# Reshaping a nanobody against a VOC domain-containing protein

A leucine sits among the glutamates of an acidic helix, offering a greasy foothold on a charged surface. The helix belongs to our target, a VOC domain-containing protein from Bacillales, and the binder is a nanobody that meets it with both its CDR loops and its framework.

Target sequence: MNEQTAEANPMRSESARRKEGFGLTFQVRLVSDLAKSQEYYRDILGCKVDEWGHAERGGMIVILQQAASPEDVRPNAPSQKRPDYPTEWEGPDYGWDTFIHVNWNELELLVEEVRLNGGNIAIEPFLGTHGNWEFKNAYIKDPDGYTLVLGAMRESLR

Starting nanobody: QVQLQESGGGLVQAGGSLRLSCAASGSISSITIRGWYRQAPGKEREFVAAINRKDKISYADSVKGRFTISRDNAKNTVYLQMNSLKPEDTAVYYCAVLQKRENAYAYWGQGTQVTVSS

In silico complex, binder last:
């Protein structure tokens, strides 16, 4: 049977095609205990989490994968500021595992949501500046100690 | 859309008490947390207290033991009982809520002034 009406299929919308560039980027995260991490991302972080370990909330998408052994789980790799890069960044000089942009006015409520769900707030919201921009960041740890940074920014009035 | 209306602010002498109310209306299903924030002139908005759907409660250290957050689900209202008020508590107090959804949204009231005179 020939199907010449494939263009009528709503799943074939032209606006859904992404042939002109990169599509969405997903983070892949090795975890020591997949079931525990799925539970944390679902119940603490408020994500939609499927049986395959795909955790999603708004624009954040993380694929949780069971590490072959505990030694393969390596959160918080150290980093250094570039000595020749001009910046007024006042945040910590250690590795972030995930940076999640959030709106300026919702950062504190998101932090309290996580806290009251039983989550680990490693660094309370703090302010910083970079050029004409203001930042507000908070750090959350997941079960393996990966750092999830909730960050907001806005232009300074000046 | 969620609309929030604060009430109960005013002028009070140090050591006094006030009770703030925040009524929520509109699309209020899926509100996961409700809170109070305050902002004194020239300062950043700061967290005061929050309560989630399971009645778990968090307080800022500066108000712990003096302020009590509570809610009345039938009236879609959250309260902040403020006792032993100090001049440092003078601020505009804002009610805020978070709603579960595709793009996380905080909804804020217009604020109510609390002034504590010494």
């Amino acid at each position: 049977m020939n199907e010449q009406t494939a263009e009528a299929n709503p799943m074939r919308s032209e606006s859904a095609r992404r042939k002109e560039g990169f599509g969405l980027t997903f983070q892949v995260r090795l975890v020591s205990d997949l079931a525990k991490s799925q539970e944390y991302y679902r119940d603490i972080l408020g994500c939609k989490v499927d049986e395959w370990g795909h955790a999603e909330r708004g624009g954040m998408i993380v694929i949780l994968q069971q590490a072959a052994s505990p030694e393969d789980v390596r959160p918080n790799a150290p980093s250094q500021k570039r000595p020749d890069y001009p910046t007024e960044w006042e945040g910590p000089d250690y590795g972030w595992d995930t940076f999640i942009h959030v709106n300026w006015n919702e950062l504190e409520l998101l932090v309290e949501e996580v806290r009251l769900n039983g989550g680990n707030i490693a660094i309370e919201p703090f302010l910083g500046t970079h050029g004409n921009w203001e930042f507000k960041n908070a750090y959350i740890k997941d079960p393996d100690g990966y750092t999830l940074v909730l960050g907001a920014m806005r232009e300074s009035l000046r | 859309q969620v609309q929030l209306q604060e009430s109960g602010g005013g002028l009070v002498q140090a050591g006094g008490s006030l009770r703030l109310s925040c009524a929520a209306s509109g699309s209020i299903s899926s509100i996961t947390i409700r809170g109070w924030y305050r902002q004194a002139p020239g300062k950043e908005r700061e967290f005061v207290a929050a309560i989630n759907r399971k009645d778990k409660i968090s307080y800022a250290d500066s108000v712990k033991g003096r302020f009590t957050i509570s809610r009345d689900n039938a009236k879609n209202t959250v309260y902040l009982q403020m006792n032993s008020l100090k001049p440092e508590d003078t601020a505009v107090y804002y009610c805020a809520v978070l709603q579960k959804r595709e793009n996380a949204y905080a909804y804020w009231g217009q604020g109510t002034q609390v002034t504590v005179s010494s």

Every structure and binding effect here is inferred by computation, not observed in an experiment. Residues are numbered sequentially along each chain, without an antibody numbering scheme. Each step makes one or more swaps in the baseline, the best binder so far, and the swaps carry forward only if predicted binding improves.

## The loops around the acidic helix

The first step is I51Y, in CDR2, and the predicted change in binding is a decrease. Isoleucine and tyrosine alike only graze the target's L116, so the differences lie elsewhere. The binder's T32 loses its hydrogen bond to target E113, its I33 leaves target E112, and its Y37 loses a hydrogen bond to the backbone of target L109, although its W108 gains contact with that leucine. The larger ring may shift how the nanobody sits. The starting design remains the baseline.

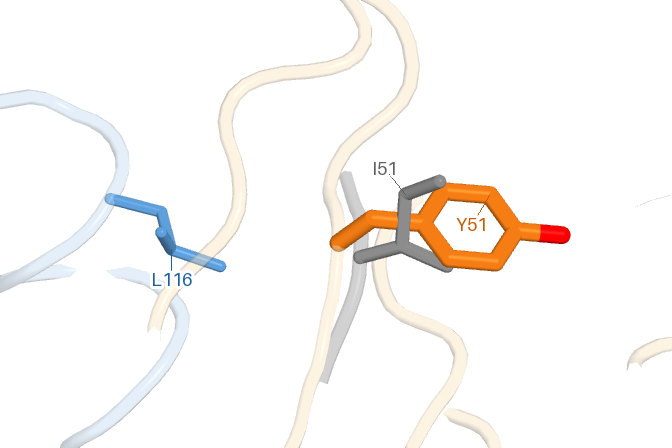
I51Y near target L116, with the old side chain in gray, the new one in orange and the target in blue. In every panel, a dashed line is a polar contact in that particular model; only those that persist from model to model count as bonds in the text.

Carrying T32N+A106K, the binder is predicted to interact far more weakly than the baseline. In CDR1, asparagine preserves threonine's hydrogen bond to target E113. In CDR3, lysine keeps alanine's contact with target E106 and also reaches target N105, bonding to its backbone, while the binder's L98 loses touch with E113. New contacts evidently do not guarantee a gain, though neither swap can be blamed alone. Both are dropped.

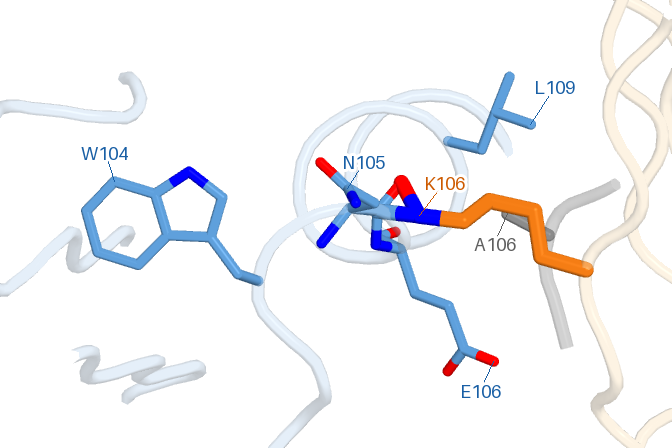
A106K beside target W104, N105, E106 and L109.

In terms of predicted binding, A50Y+L98F is a large setback. In the baseline, A50 of CDR2 rests against target E112, and L98 of CDR3 nestles among target L109, L110 and E113. The variant cannot be placed reliably on the target, so there are no new contacts to read. One or both aromatic rings may be too bulky, and neither is kept.

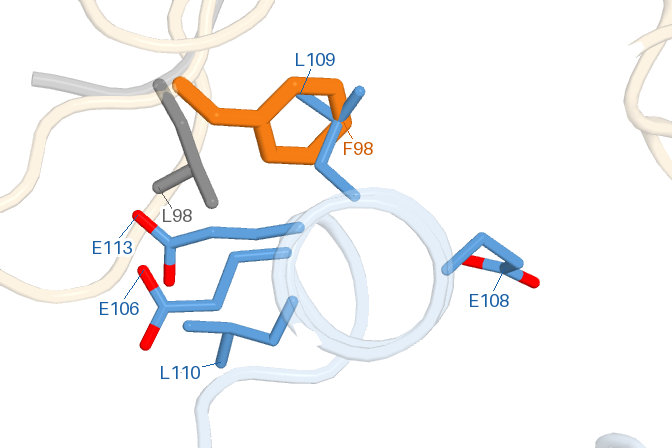
L98F, with the variant laid onto the earlier design's pose, among target E106, E108, L109, L110 and E113.

With A104H in place, modelled binding is stronger than the baseline's. This CDR3 alanine only brushes target R57, E106 and L110. Histidine lies against R57, hydrogen-bonds to it and also bonds to the backbone of target G46. A polar ring probably suits the spot because it spans a gap that a methyl group cannot and, when uncharged, can accept a hydrogen bond from arginine. A104H joins the baseline.

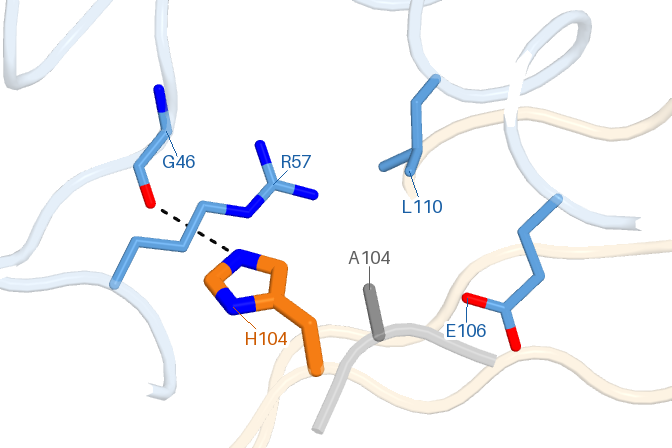
A104H with target G46, R57, E106 and L110.

## CDR2 at the target's L116

K56P leaves the binder's predicted hold on the target much looser. Proline touches target L116 just as lysine does, but the binder's nearby N52 trades its hydrogen bond to the L116 backbone for one to target N117. Proline restricts the backbone and lacks an amide hydrogen, so it plausibly distorts CDR2. Lysine stays.

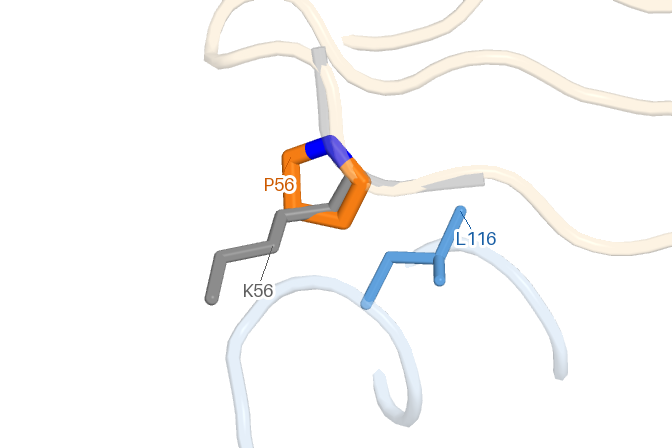
K56P next to target L116.

For K56R, the computed change in binding is essentially none. Arginine, another long, positive side chain, leans on target L116 as lysine does. The binder's H104 loses its bond to the backbone of target G46 at no apparent cost. A tie leaves the baseline unchanged.

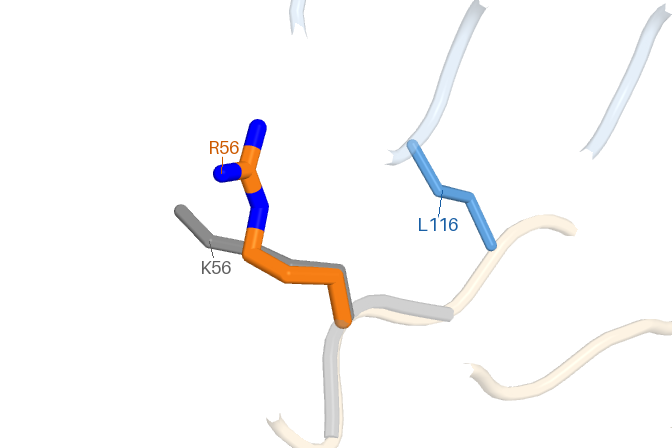
K56R next to target L116.

## CDR3 along the helix

Carrying L98V, the binder forms an interaction expected to be weaker than the baseline's. Valine retains target L109 and L110 but gives up leucine's contact with E113. Elsewhere, the binder's K100 meets target G46, the backbone of its A106 bonds to target E106, and its H104 loses the G46 bond. The smaller side chain probably fills the space against the helix less well, and leucine is retained.

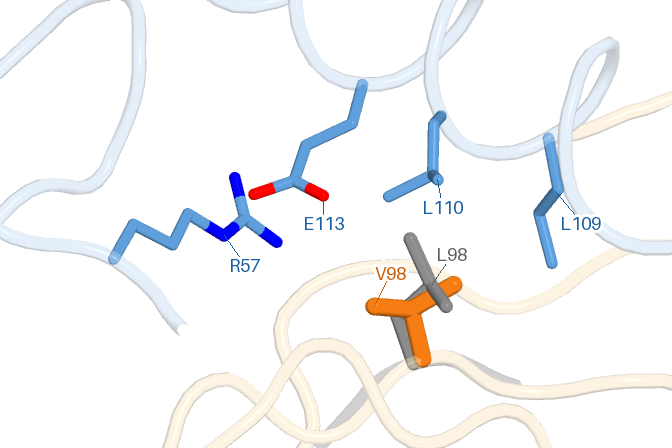
L98V among target R57, L109, L110 and E113.

As far as predicted binding goes, A106L is a move backward. Leucine rests on target E106, as alanine does, and finds no new partner. The bond from binder H104 to target G46 disappears, but it also does with the harmless K56R, so the contacts do not explain the decline. Extra hydrophobic bulk may be a poor neighbor for a glutamate. Alanine stays.

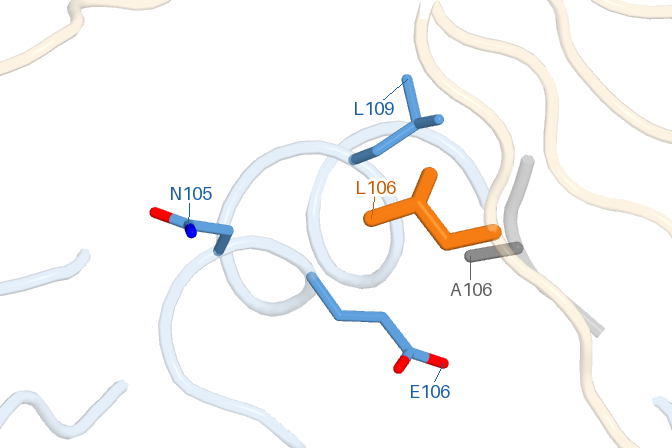
A106L beside target N105, E106 and L109.

With R101G+Y105E in place, binding is predicted to be stronger than the baseline's. Neither CDR3 position makes a lasting contact with the target before or after, and binder H104 loses its bond to target G46, so the contacts offer no explanation. Glycine's flexibility or the shift in charge might help the loop settle, but the two contributions cannot be separated. Both swaps join A104H in the baseline.

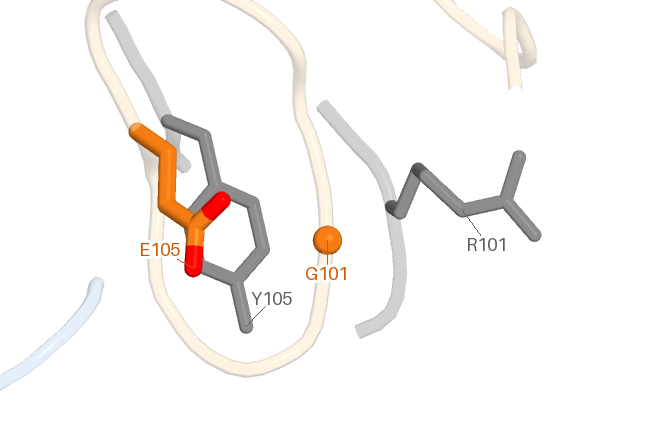
R101G+Y105E, with no target residue close enough to be drawn.

## Around the target's E112 and E113

S58I leaves the modelled grip on the target far looser. This CDR2 serine hydrogen-bonds to target E112 and touches target L116. Isoleucine keeps L116 and adds target R115, but has no hydroxyl to offer the glutamate, and the binder's framework F47 also parts from target E108. Added nonpolar contact seems a poor exchange for a well-placed hydrogen bond. Serine stays.

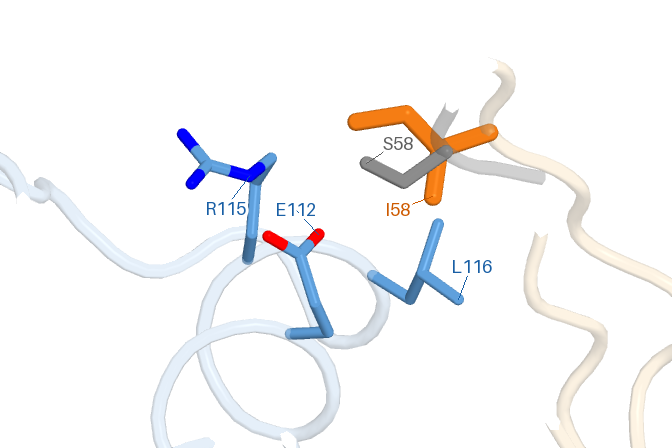
S58I with target E112, R115 and L116.

For S58G+L98V, the predicted effect on binding is a decrease. Glycine gives up serine's bond to target E112 and only skims that residue and target L116. Valine again holds target L109 and L110 without reaching E113. Since L98V is unfavorable alone on an earlier baseline, this step cannot tell us what glycine itself costs. Neither swap carries forward.

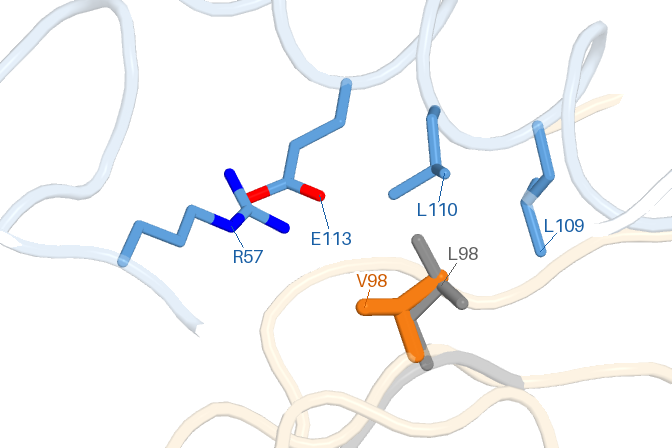
L98V among target R57, L109, L110 and E113.

Carrying K56R, now alongside R101G+Y105E, the binder forms a predicted interaction that about matches the baseline's. Arginine takes over lysine's contact with target L116, and no other contact changes. The two residues look interchangeable in both backgrounds, and lysine remains.

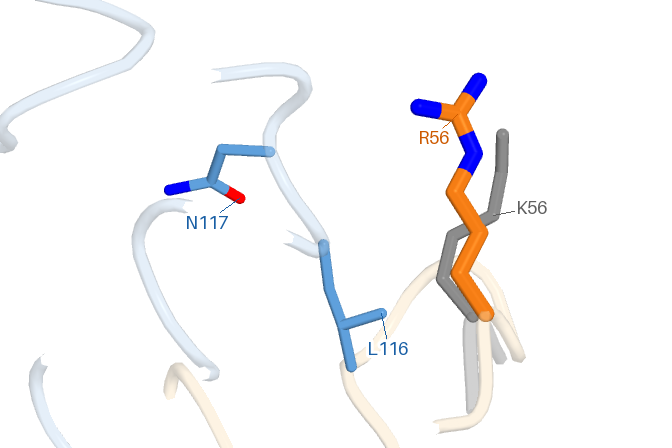
K56R near target L116 and N117.

In terms of computed binding, I33V+S58G falls far behind the baseline. In CDR1, I33 spans target L109, E112 and E113, whereas valine reaches only E113. Glycine again forfeits the bond to E112, and binder F47 loses target E108. Trimming both side chains may strip too much support from around E112, though their shares are unknown. Both swaps are discarded.

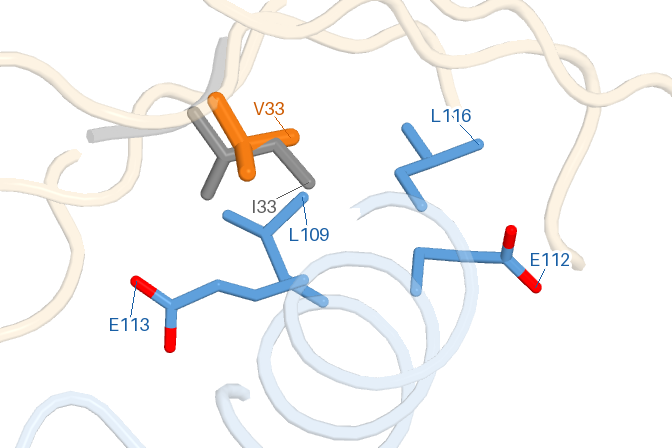
I33V facing target L109, E112, E113 and L116.

With T32K+N52W in place, binding is expected to be far weaker than the baseline's. Beforehand, binder T32 hydrogen-bonds to target E113, while binder N52 lies against target L116 and bonds to its backbone. Afterward, no trustworthy arrangement of the complex emerges. Lysine might seem a natural partner for glutamate, but either its length or tryptophan's bulk could spoil these close polar fits. The baseline stands.

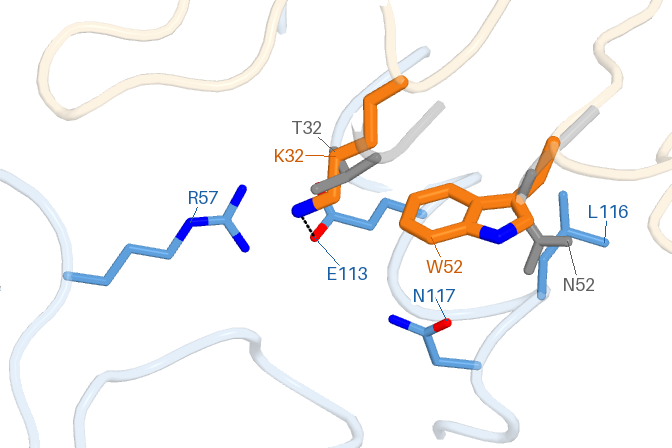
T32K+N52W with target R57, E113, L116 and N117.

S58D+L98W leaves the binder's hold much looser in the prediction. Aspartate forms a salt bridge with target R115, but replaces serine's hydrogen bond to target E112 with a negative charge close to that glutamate. Tryptophan keeps target L110 while exchanging L109 and E113 for target R57 and E106, and binder F47 loses target E108. Repulsion, crowding or both could be responsible, and the pair is set aside.

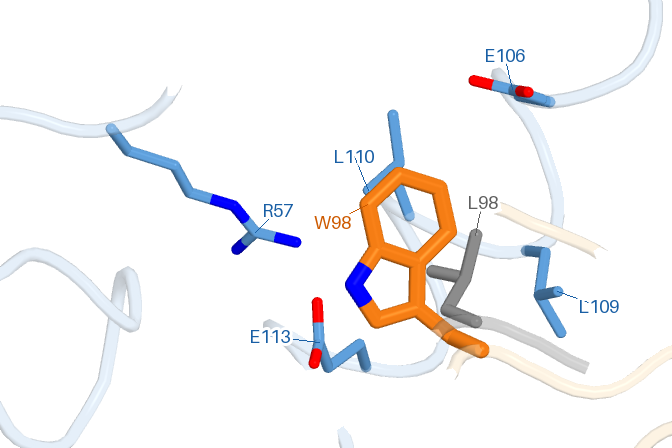
L98W among target R57, E106, L109, L110 and E113.

## From the target's L116 across to R57

For K56L, the prediction is no appreciable change in binding. Leucine sits against target L116 as lysine does, which suggests that this contact uses lysine's hydrocarbon stem and has little need of its charge. The baseline keeps lysine.

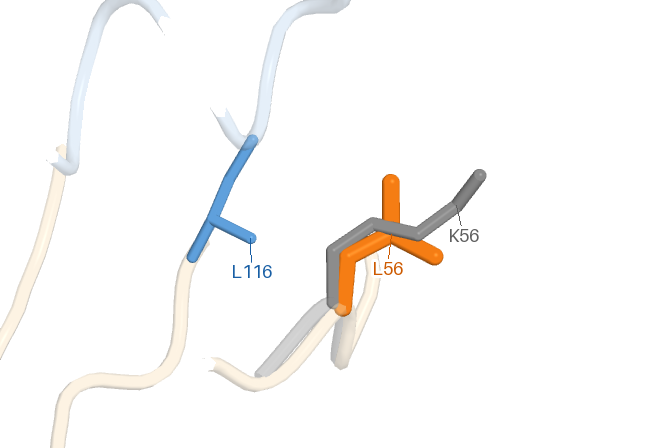
K56L next to target L116.

Carrying H104D, the binder is predicted to engage the target more weakly than the baseline. Histidine's hydrogen bond and ring contact with target R57 give way to a salt bridge, but the aspartate also lies near the like-charged target E113. The binder gains contact between its A96 and target L109 and a backbone bond from its A106 to target E106, while its F47 leaves target E108. Repulsion and lost packing may outweigh the salt bridge, a reason to check every neighbor of a new charge. Histidine stays.

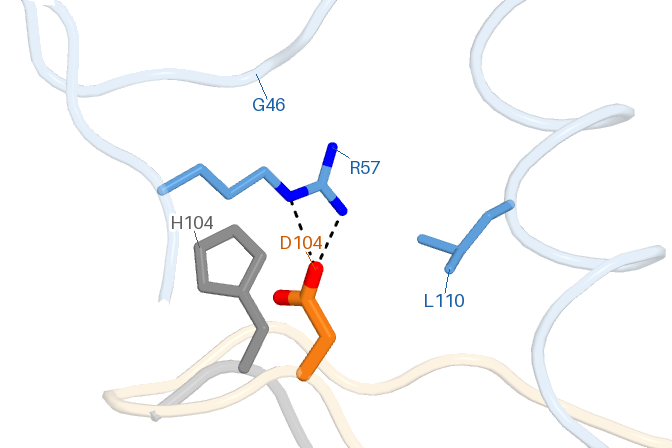
H104D with target G46, R57 and L110.

In terms of predicted binding, L98I is neither a gain nor a loss. Isoleucine keeps target L109 and L110 and drops E113, while the binder's E105 gains a salt bridge with target R57. Valine loses the same E113 contact and fares worse, so that loss alone cannot decide the outcome. Isoleucine's greater volume or the new salt bridge may make the difference. Leucine remains in the baseline.

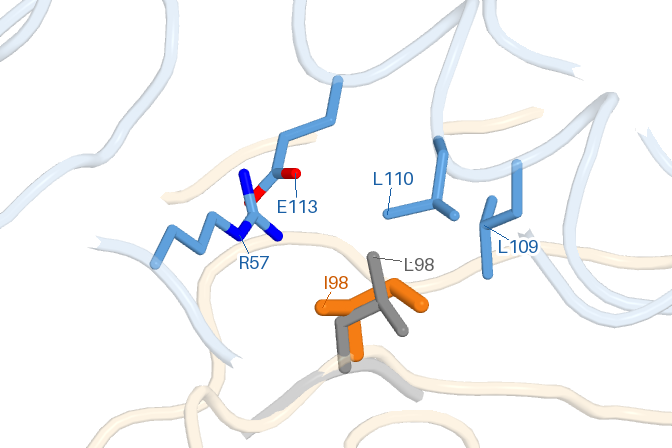
L98I among target R57, L109, L110 and E113.

## The interface as a whole

The best design carries A104H+R101G+Y105E. It is predicted to bind far better than the starting nanobody, and its interface is modelled with confidence.

Final nanobody: QVQLQESGGGLVQAGGSLRLSCAASGSISSITIRGWYRQAPGKEREFVAAINRKDKISYADSVKGRFTISRDNAKNTVYLQMNSLKPEDTAVYYCAVLQKGENHEAYWGQGTQVTVSS

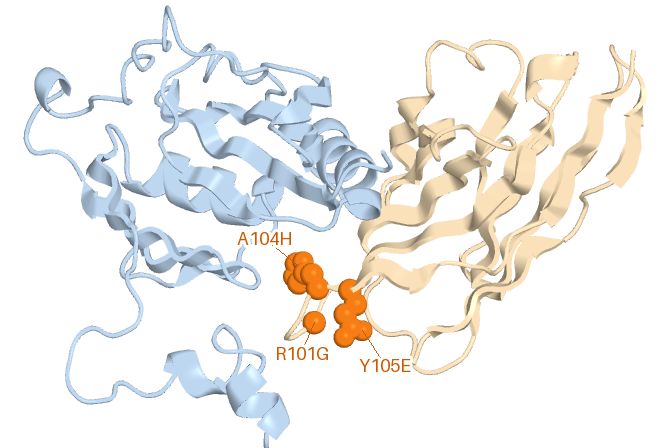
The whole final complex, with the target in pale blue, the binder in pale orange and the side chains changed by A104H+R101G+Y105E as orange spheres.

The predictions favor a binder that covers the target's helix with medium-sized aliphatic side chains and meets its glutamates with small, neutral hydrogen-bond donors. On the binder, that means isoleucine at 33 and leucine or isoleucine at 98 around target L109, with the hydroxyls of T32 and S58 facing target E113 and E112. The binder's N52 bonds to the backbone of target L116, while position 56 accepts lysine, arginine or leucine. The framework's Y37, F47 and W108 line the helix and its E44 pairs with target R154, though no step tests them.

In CDR3, the predictions prefer histidine at 104 against target R57, alanine at 106, and G101 with E105 as a pair, for reasons the contacts do not reveal. They argue against tyrosine at 51, proline at 56, isoleucine at 58, valine at 98 and leucine at 106. Large aromatics at 50, 52 and 98 also look risky, although that evidence comes only from combined swaps. The predictions likewise disfavor an acidic side chain that reaches a target arginine at the price of sitting beside the target's E112 or E113.